Biochemist: The target is the DNA repair protein RecO from an unclassified Desulfotomaculum: MKLYKTDALVLRNLNRGDTDQLLVLFSLEYGKLKVIAHGSRKITSRKRGAVQPLTLTRFLIHRGRYLDSVRQCEELESFPELFLRMDRICYASYAVELVENSTVEGEANQILFAALVEALRQLGKGDPEIVARAFALKLITLTGYKPLLDLCAKCRKDLTGKALAFSPSAGGFLCADCAREKSEDQMVKCHRGTLETIKLMLAWELSKLGQLRVDAKIRGELYFVLKLHLEYHLGYRCATEMLIEKLKYRNNRYGLKL

The starting binder is a nanobody, numbered sequentially along its chain: QVQLVESGGGLVQAGGSLRLSCAASGSTFSINYMGWYRQAPGKERELVAAIRTGSSSTYYADSVKGRFTISRDNAKNTVYLQMNSLKPEDTAVYYCAALWLNEITFYWGQGTQVTVSS

Structure prediction before any mutation:
Amino acid sequence: MKLYKTDALVLRNLNRGDTDQLLVLFSLEYGKLKVIAHGSRKITSRKRGAVQPLTLTRFLIHRGRYLDSVRQCEELESFPELFLRMDRICYASYAVELVENSTVEGEANQILFAALVEALRQLGKGDPEIVARAFALKLITLTGYKPLLDLCAKCRKDLTGKALAFSPSAGGFLCADCAREKSEDQMVKCHRGTLETIKLMLAWELSKLGQLRVDAKIRGELYFVLKLHLEYHLGYRCATEMLIEKLKYRNNRYGLKL
Amino acid sequence: QVQLVESGGGLVQAGGSLRLSCAASGSTFSINYMGWYRQAPGKERELVAAIRTGSSSTYYADSVKGRFTISRDNAKNTVYLQMNSLKPEDTAVYYCAALWLNEITFYWGQGTQVTVSS
């Protein structure tokens, strides 16, 4: 019999036919999965709430010939504090998008699964931008793309001084001398505070990072470091990030803060 | 794709009740949450109550717990906010909101004024 149980976060759902949904799950035991939820779009369906994005759900899944299907599901957690603020929802969706686009289907990563669930809880408690960026750094590390933080990525000397640069193609930070050399690669000039913030975000648990104060300059540099690193190594551009930037620009029109 | 129409606002004395309605039309099945936000003069817009599509799960701001009840009529795609034991502090423009998580899209109504006199 081809039934299996797993706890999974619903990363995305897509309408399929009149009443069904295709789910993209990030599961504890089986990694990223695509499964069909029959009848989940019916108004009377018991599955309807449990298969929404940003939901931690226990699934009983039947292995199909071509596509696995949901037989039973039980909602475990819906992260209610996220819905108190629009920016929390946006950064939760950012975290989910990163997991979907950085993971290989069928490959379990239980440490990343636990980190994602913890990130969704902590997004409801602390500064959601800081939590989300820390999660992205932990995700990059857990998927094998940790940037070089201790040595210049080019000359291998200790990173000293206040003026540094980040090079995605070099895979890390550059000292001032290497950053001044002509290069065909994109670089982002960074203050040392950004490097130290990245080190702190990687060293601390997400539960402690929500109270970390980070000024706007470092937030901006961190955004570009993560954006360039992810685009270079994963070959994809984060749609949720672009939406978050648009919402920050238009914050006044809706009377909401992000 | 989604249109939200609020009704039920008005003037009421402290201790009184009002019931707000929000009817959704258009491509509403994709909506994950519907709810109510409010904005008082000089303050930030804040969540009042939300209800999750496809379940009975509800969420309330602490300031309204025990006094306000959100409910949903699935057949009409309408959410209601029953507001009891109203206080002058509840005076605000109340906005219906709907959230589509797959596209991170908020749909907003035009707002309805609730005024609670002492």

Where does it sit?

Structural biologist: On a largely helical surface. Its CDR3 covers nonpolar target residues, including L54, F83, M86, I89 and L243, while CDR2 reaches the more polar region around target R48 and Q52. These structures, and every gain, loss or tie we discuss, are computed rather than measured.

Biochemist: Binder I104, in CDR3, rests on target C90, S93 and L243. Is I104A predicted to make the binder less effective?

Structural biologist: No, about equally effective. The pose shifts, alanine meets target T240 and L243, and binder Y59 gains target F83 and L84, perhaps compensating. The start remains the working design.

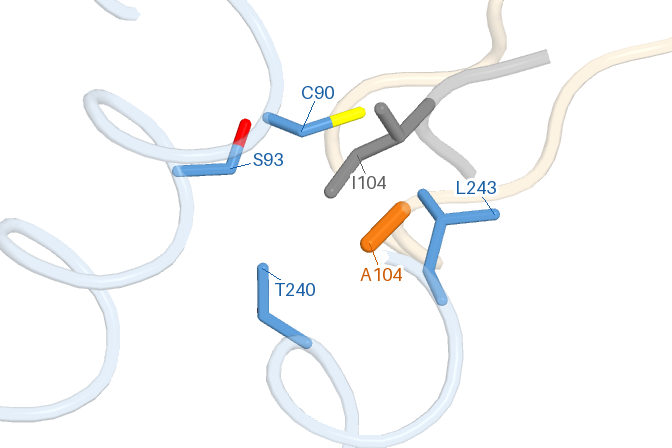
I104A near target C90, S93, T240 and L243, with the old side chain gray, the new one orange and target residues blue. The close-ups each come from a single predicted structure, whose polar contacts are dashed; the text goes by what most predictions agree on, which may be fewer bonds.

Biochemist: Neighboring binder L101 lies against target P53 and L54. Is modelled binding lost with L101K plus I104T?

Structural biologist: Yes, it declines sharply, and no reliable pose emerges. Charge and polarity probably suit these greasy contacts poorly, though neither replacement is isolated.

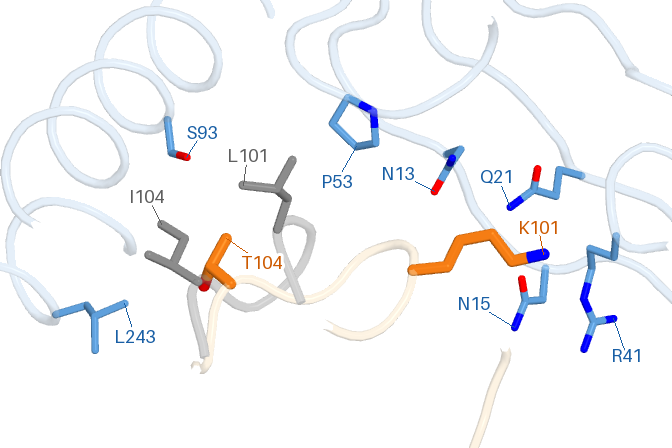
L101K and I104T laid onto the earlier pose, near target P53, S93 and L243.

Biochemist: Binder E103 only grazes target L243. E103P would impair predicted recognition. True?

Structural biologist: Not true; it would improve greatly, making this the working design. Proline has no steady contact, but the pose shifts: binder Y33 hydrogen-bonds to the target F83 backbone and meets I89, while binder Y37 reaches target M86. Proline may favorably stiffen CDR3.

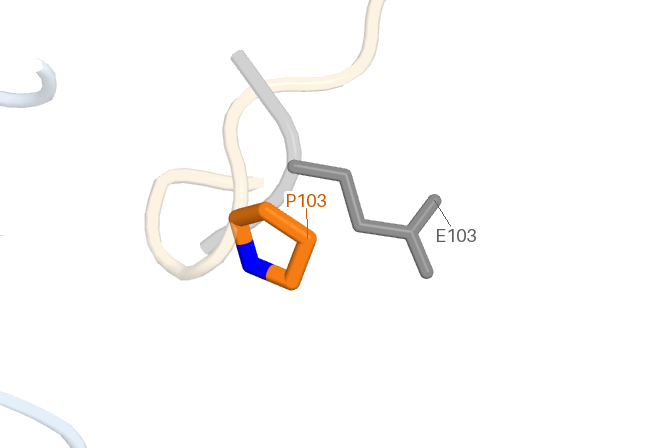
E103P, with the old binder laid onto the new pose and no target residue close enough to draw.

Biochemist: In CDR1, S30 hydrogen-bonds to target N15, and N32 brushes target N13, Q52 and P53. Does S30D with N32G improve predicted binding?

Structural biologist: No, it makes it much worse. Aspartate keeps the bond and glycine skims target Q52, but binder Y33 loses its backbone bond. Glycine might loosen the loop, though either replacement could be responsible.

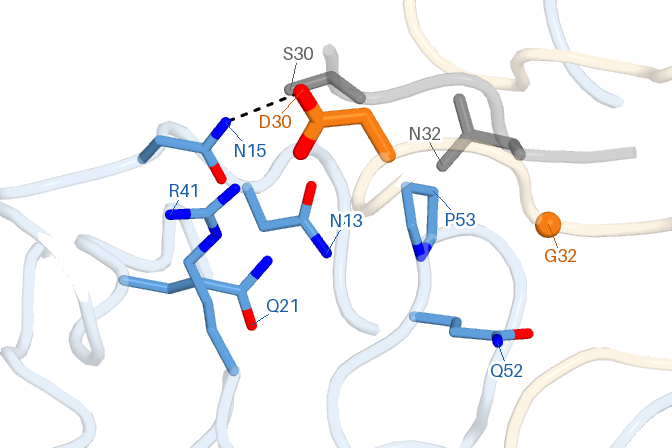
S30D and N32G near target N13, N15, Q52 and P53.

Biochemist: Take binder N32 again, and CDR3's L99, which contacts target M86 and I89. Before I order N32Y with L99I, are they expected to hurt binding?

Structural biologist: Yes, it suffers badly. Tyrosine reaches target Q52 and L54, but isoleucine keeps only I89 and the pose moves. Extra bulk or altered branching may disturb the fit.

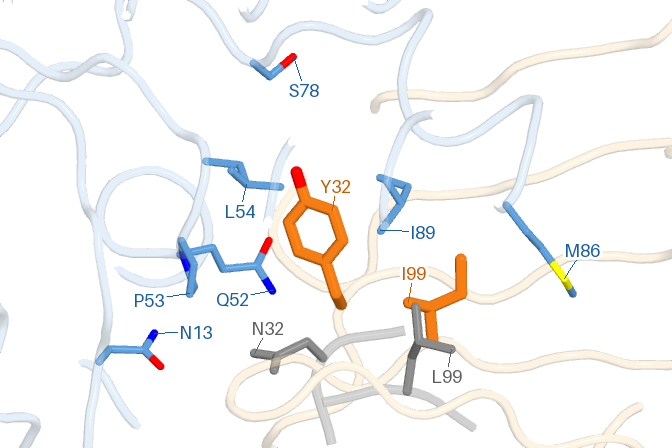
N32Y and L99I near target Q52, L54, M86 and I89.

Biochemist: Binder Y33 holds target F83 and I89; binder F106 covers target L243 and L247. Do Y33A and F106W make the binder less effective in the predictions?

Structural biologist: No, about equally effective. In a shifted pose, alanine still touches target F83, and tryptophan lies on L84, R85 and M86, possibly offsetting the lost tyrosine. The working design stands.

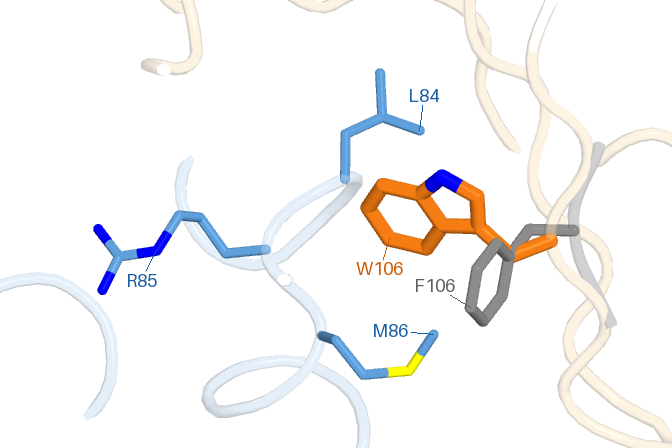
F106W near target L84, R85 and M86, with the old binder laid onto the new pose.

Biochemist: CDR2's Y59 spans target P80, F83 and L84. CDR3's N102 bonds to the target L11 backbone and touches R12. Is predicted binding lost with Y59Q and N102Y?

Structural biologist: Yes, it falls steeply. Glutamine retains only target L84, while the new tyrosine meets R12 and E97 without the backbone bond. Either loss could matter.

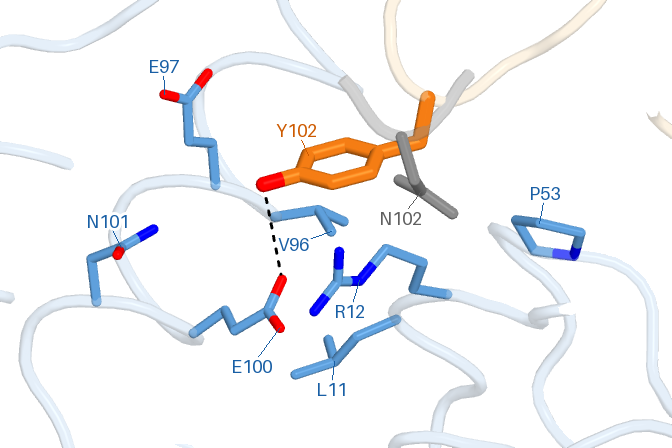
N102Y near target L11, R12 and E97.

Biochemist: CDR1's F29 hardly reaches target N15, and CDR2's G54 bonds through its backbone to target R48. F29S with G54A would impair modelled recognition. True?

Structural biologist: Not true; it would improve. Serine has no lasting contact, but alanine keeps the bond and adds target Q52, to which binder R52 and S55 now hydrogen-bond. The methyl may settle CDR2, though its share is unresolved. Both join the working design.

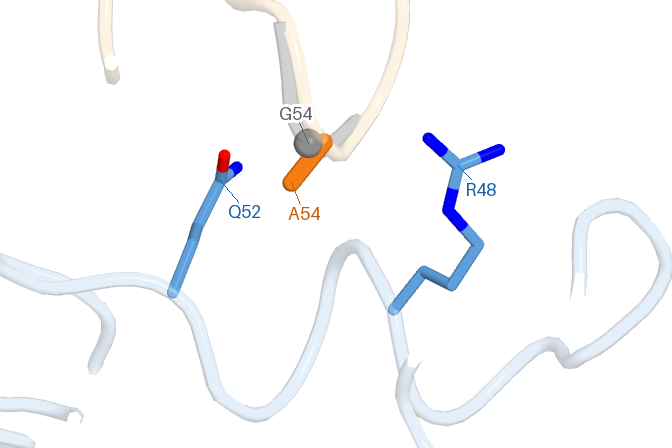
G54A beside target R48 and Q52.

Biochemist: So binder S55 bonds to target Q52, and binder Y59 still spans target P80, F83 and L84. Does S55E with Y59L improve computed binding?

Structural biologist: No, it's far worse. Leucine keeps those partners, but glutamate gives up the bond and sits near target E75 in a shifted pose. Repulsion between the acids plausibly contributes.

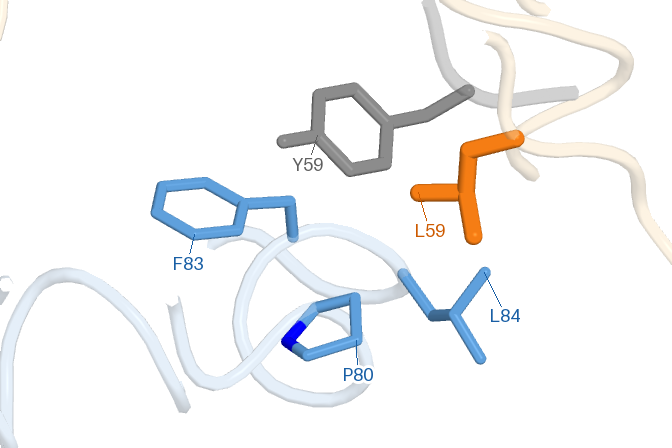
Y59L near target P80, F83 and L84.

Biochemist: At those same positions, before I order S55G with Y59F, do they hurt predicted binding?

Structural biologist: Yes, severely. Glycine has no stable contact, phenylalanine keeps only target P80, and binder R52 loses its bond to target Q52. Both mutants disrupt bonding to Q52, suggesting it matters, but both also replace binder Y59.

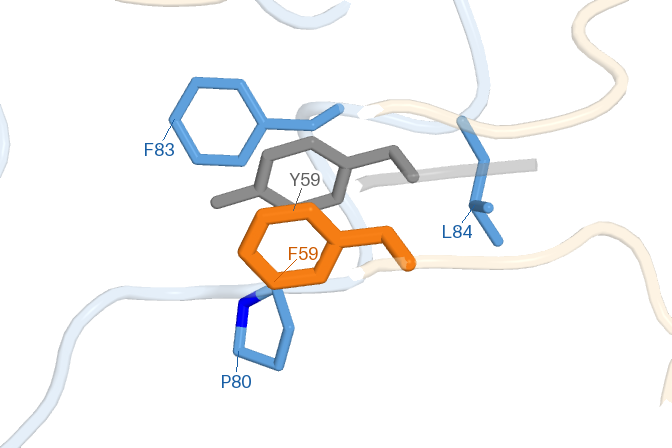
Y59F near target P80, F83 and L84.

Biochemist: Binder N102 now bonds to the target L11 backbone and S93, and touches R12 and V96. Is N102E expected to make the binder less effective?

Structural biologist: Yes, much less, despite a salt bridge to target R12. The earlier bonds vanish, the pose shifts, and binder Y33 loses target I89 and its bond to F83. A longer, charged side chain seems to fit poorly.

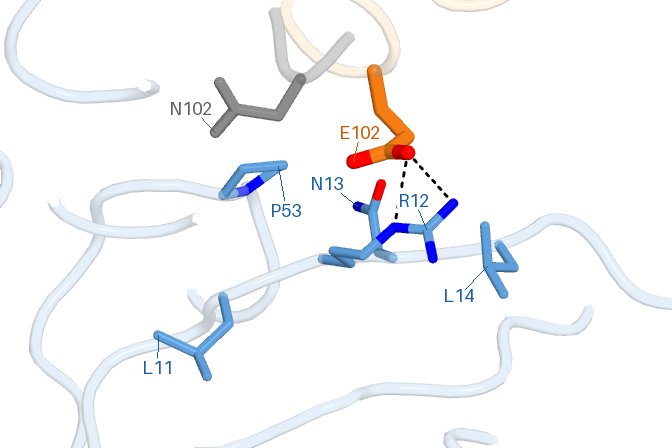
N102E near target L11, R12 and L14, with the old binder laid onto the new pose.

Biochemist: Binder N32 just skims target P53. Is modelled binding lost if N32Q is combined with N102V?

Structural biologist: No, it's gained, and this becomes the working design. Glutamine hydrogen-bonds to target N13 and rests on P53; valine nestles among target R12, L54, S93 and V96. Longer reach and compact packing could each help.

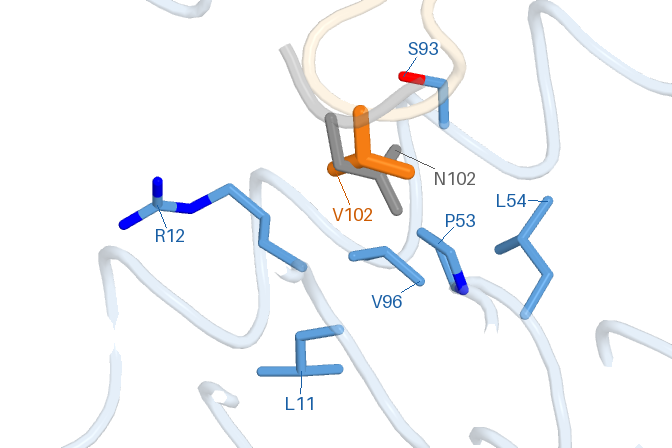
N102V among target R12, L54, S93 and V96.

Biochemist: Binder A54 contacts target R48 and Q52, and binder L99 still meets target M86 and I89. A54V with L99Y would impair predicted recognition. True?

Structural biologist: True, heavily. Valine keeps its contacts, but tyrosine loses target M86, and binder Y33 loses I89 and its backbone bond. As with isoleucine at 99, the shape may be unsuitable, though both came with another replacement.

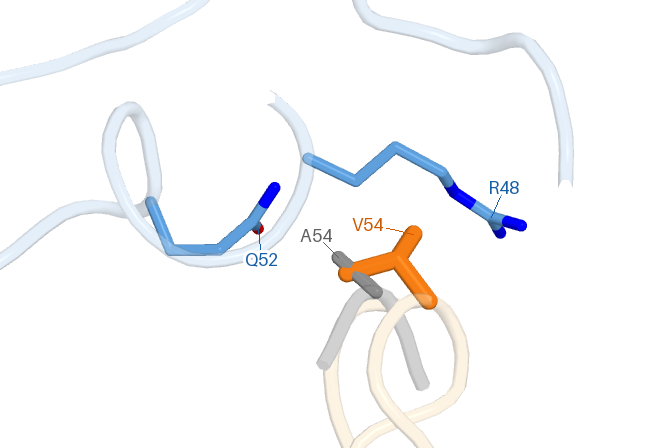
A54V beside target R48 and Q52.

Biochemist: Binder R52 bonds to target Q52 and the P53 backbone and leans on F83. Binder P103 lightly touches target R12, S93, E97 and T240. Does R52Y with P103V improve predicted binding?

Structural biologist: No, it's far worse, with no trustworthy pose. Losing arginine's hydrogen bonds or proline's rigidity could explain that.

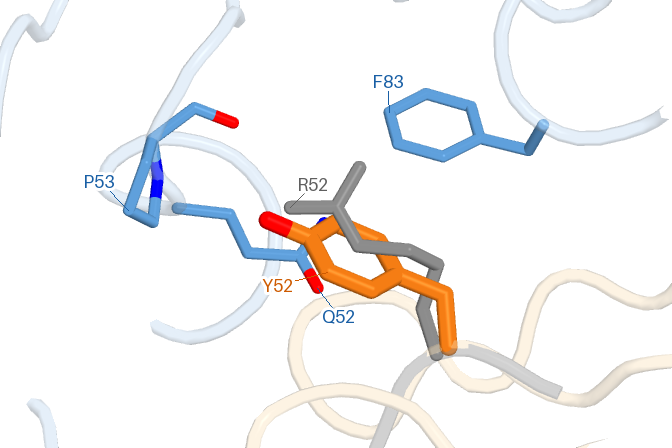
R52Y laid onto the earlier pose, near target Q52, P53 and F83.

Biochemist: Binder V102 sits among target R12, L54, S93 and V96, and binder I104 against target I89, C90, S93 and T240. Before I order V102N with I104V, are they expected to hurt binding?

Structural biologist: No, they're essentially neutral. Asparagine bonds to target N13, perhaps replacing lost packing, and valine keeps C90, S93 and T240. So valine at 102 looks dispensable, but the working design stays.

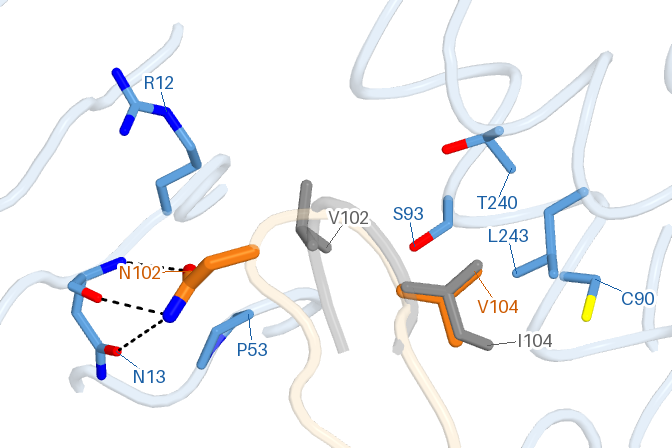
V102N and I104V near target R12, N13, C90, S93 and T240.

Biochemist: Back to binder L99, against target M86 and I89. Does L99M make the binder less effective in the predictions?

Structural biologist: No, about equally effective, so leucine stays. Flexible, nonpolar methionine keeps both partners, which probably explains the tolerance.

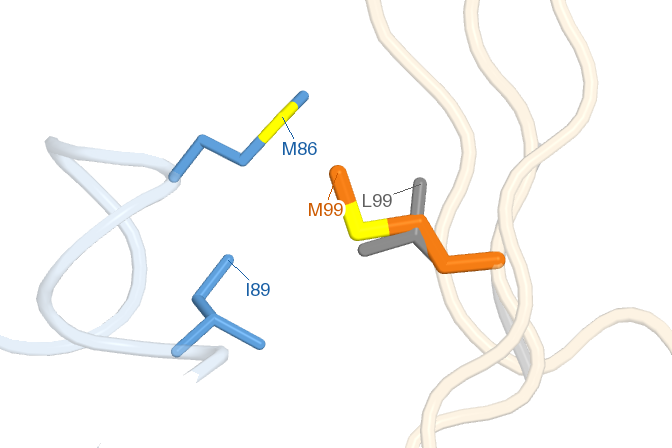
L99M beside target M86 and I89.

Biochemist: Which design comes out best overall?

Structural biologist: The one carrying F29S, N32Q, G54A, N102V and E103P, predicted to bind far better than the start, with a confidently modelled interface: QVQLVESGGGLVQAGGSLRLSCAASGSTSSIQYMGWYRQAPGKERELVAAIRTASSSTYYADSVKGRFTISRDNAKNTVYLQMNSLKPEDTAVYYCAALWLVPITFYWGQGTQVTVSS

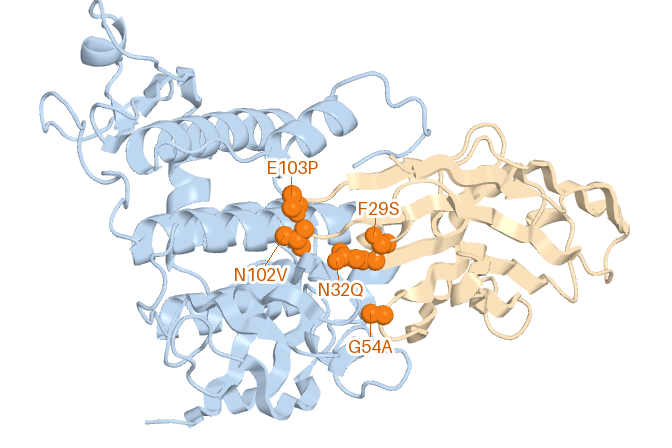
The final complex, with the target pale blue, the binder pale orange and side chains that differ from the start as orange spheres.

Biochemist: What does this target want from a binder?

Structural biologist: The predictions favor nonpolar CDR3 side chains: leucine or methionine at 99 against target M86 and I89, leucine at 101 on F83, and isoleucine or something smaller at 104. Binder 102 suits compact valine or asparagine, and proline at 103 gives the clearest single gain. Binder Y33 and Y59 cover the target F83 patch, although Y33 can go when F106W accompanies the change. Binder F106 and framework W108 cover the region around target L247 and Y254.

At the polar edge, they favor binder Q32 reaching target N13, and binder R52, A54 and S55 gathered around target Q52. Avoid glutamate at binder 102. With less certainty, since these come in pairs, avoid glycine or tyrosine at 32, glutamate or glycine at 55, isoleucine or tyrosine at 99, lysine at 101, and replacing R52 or Y59.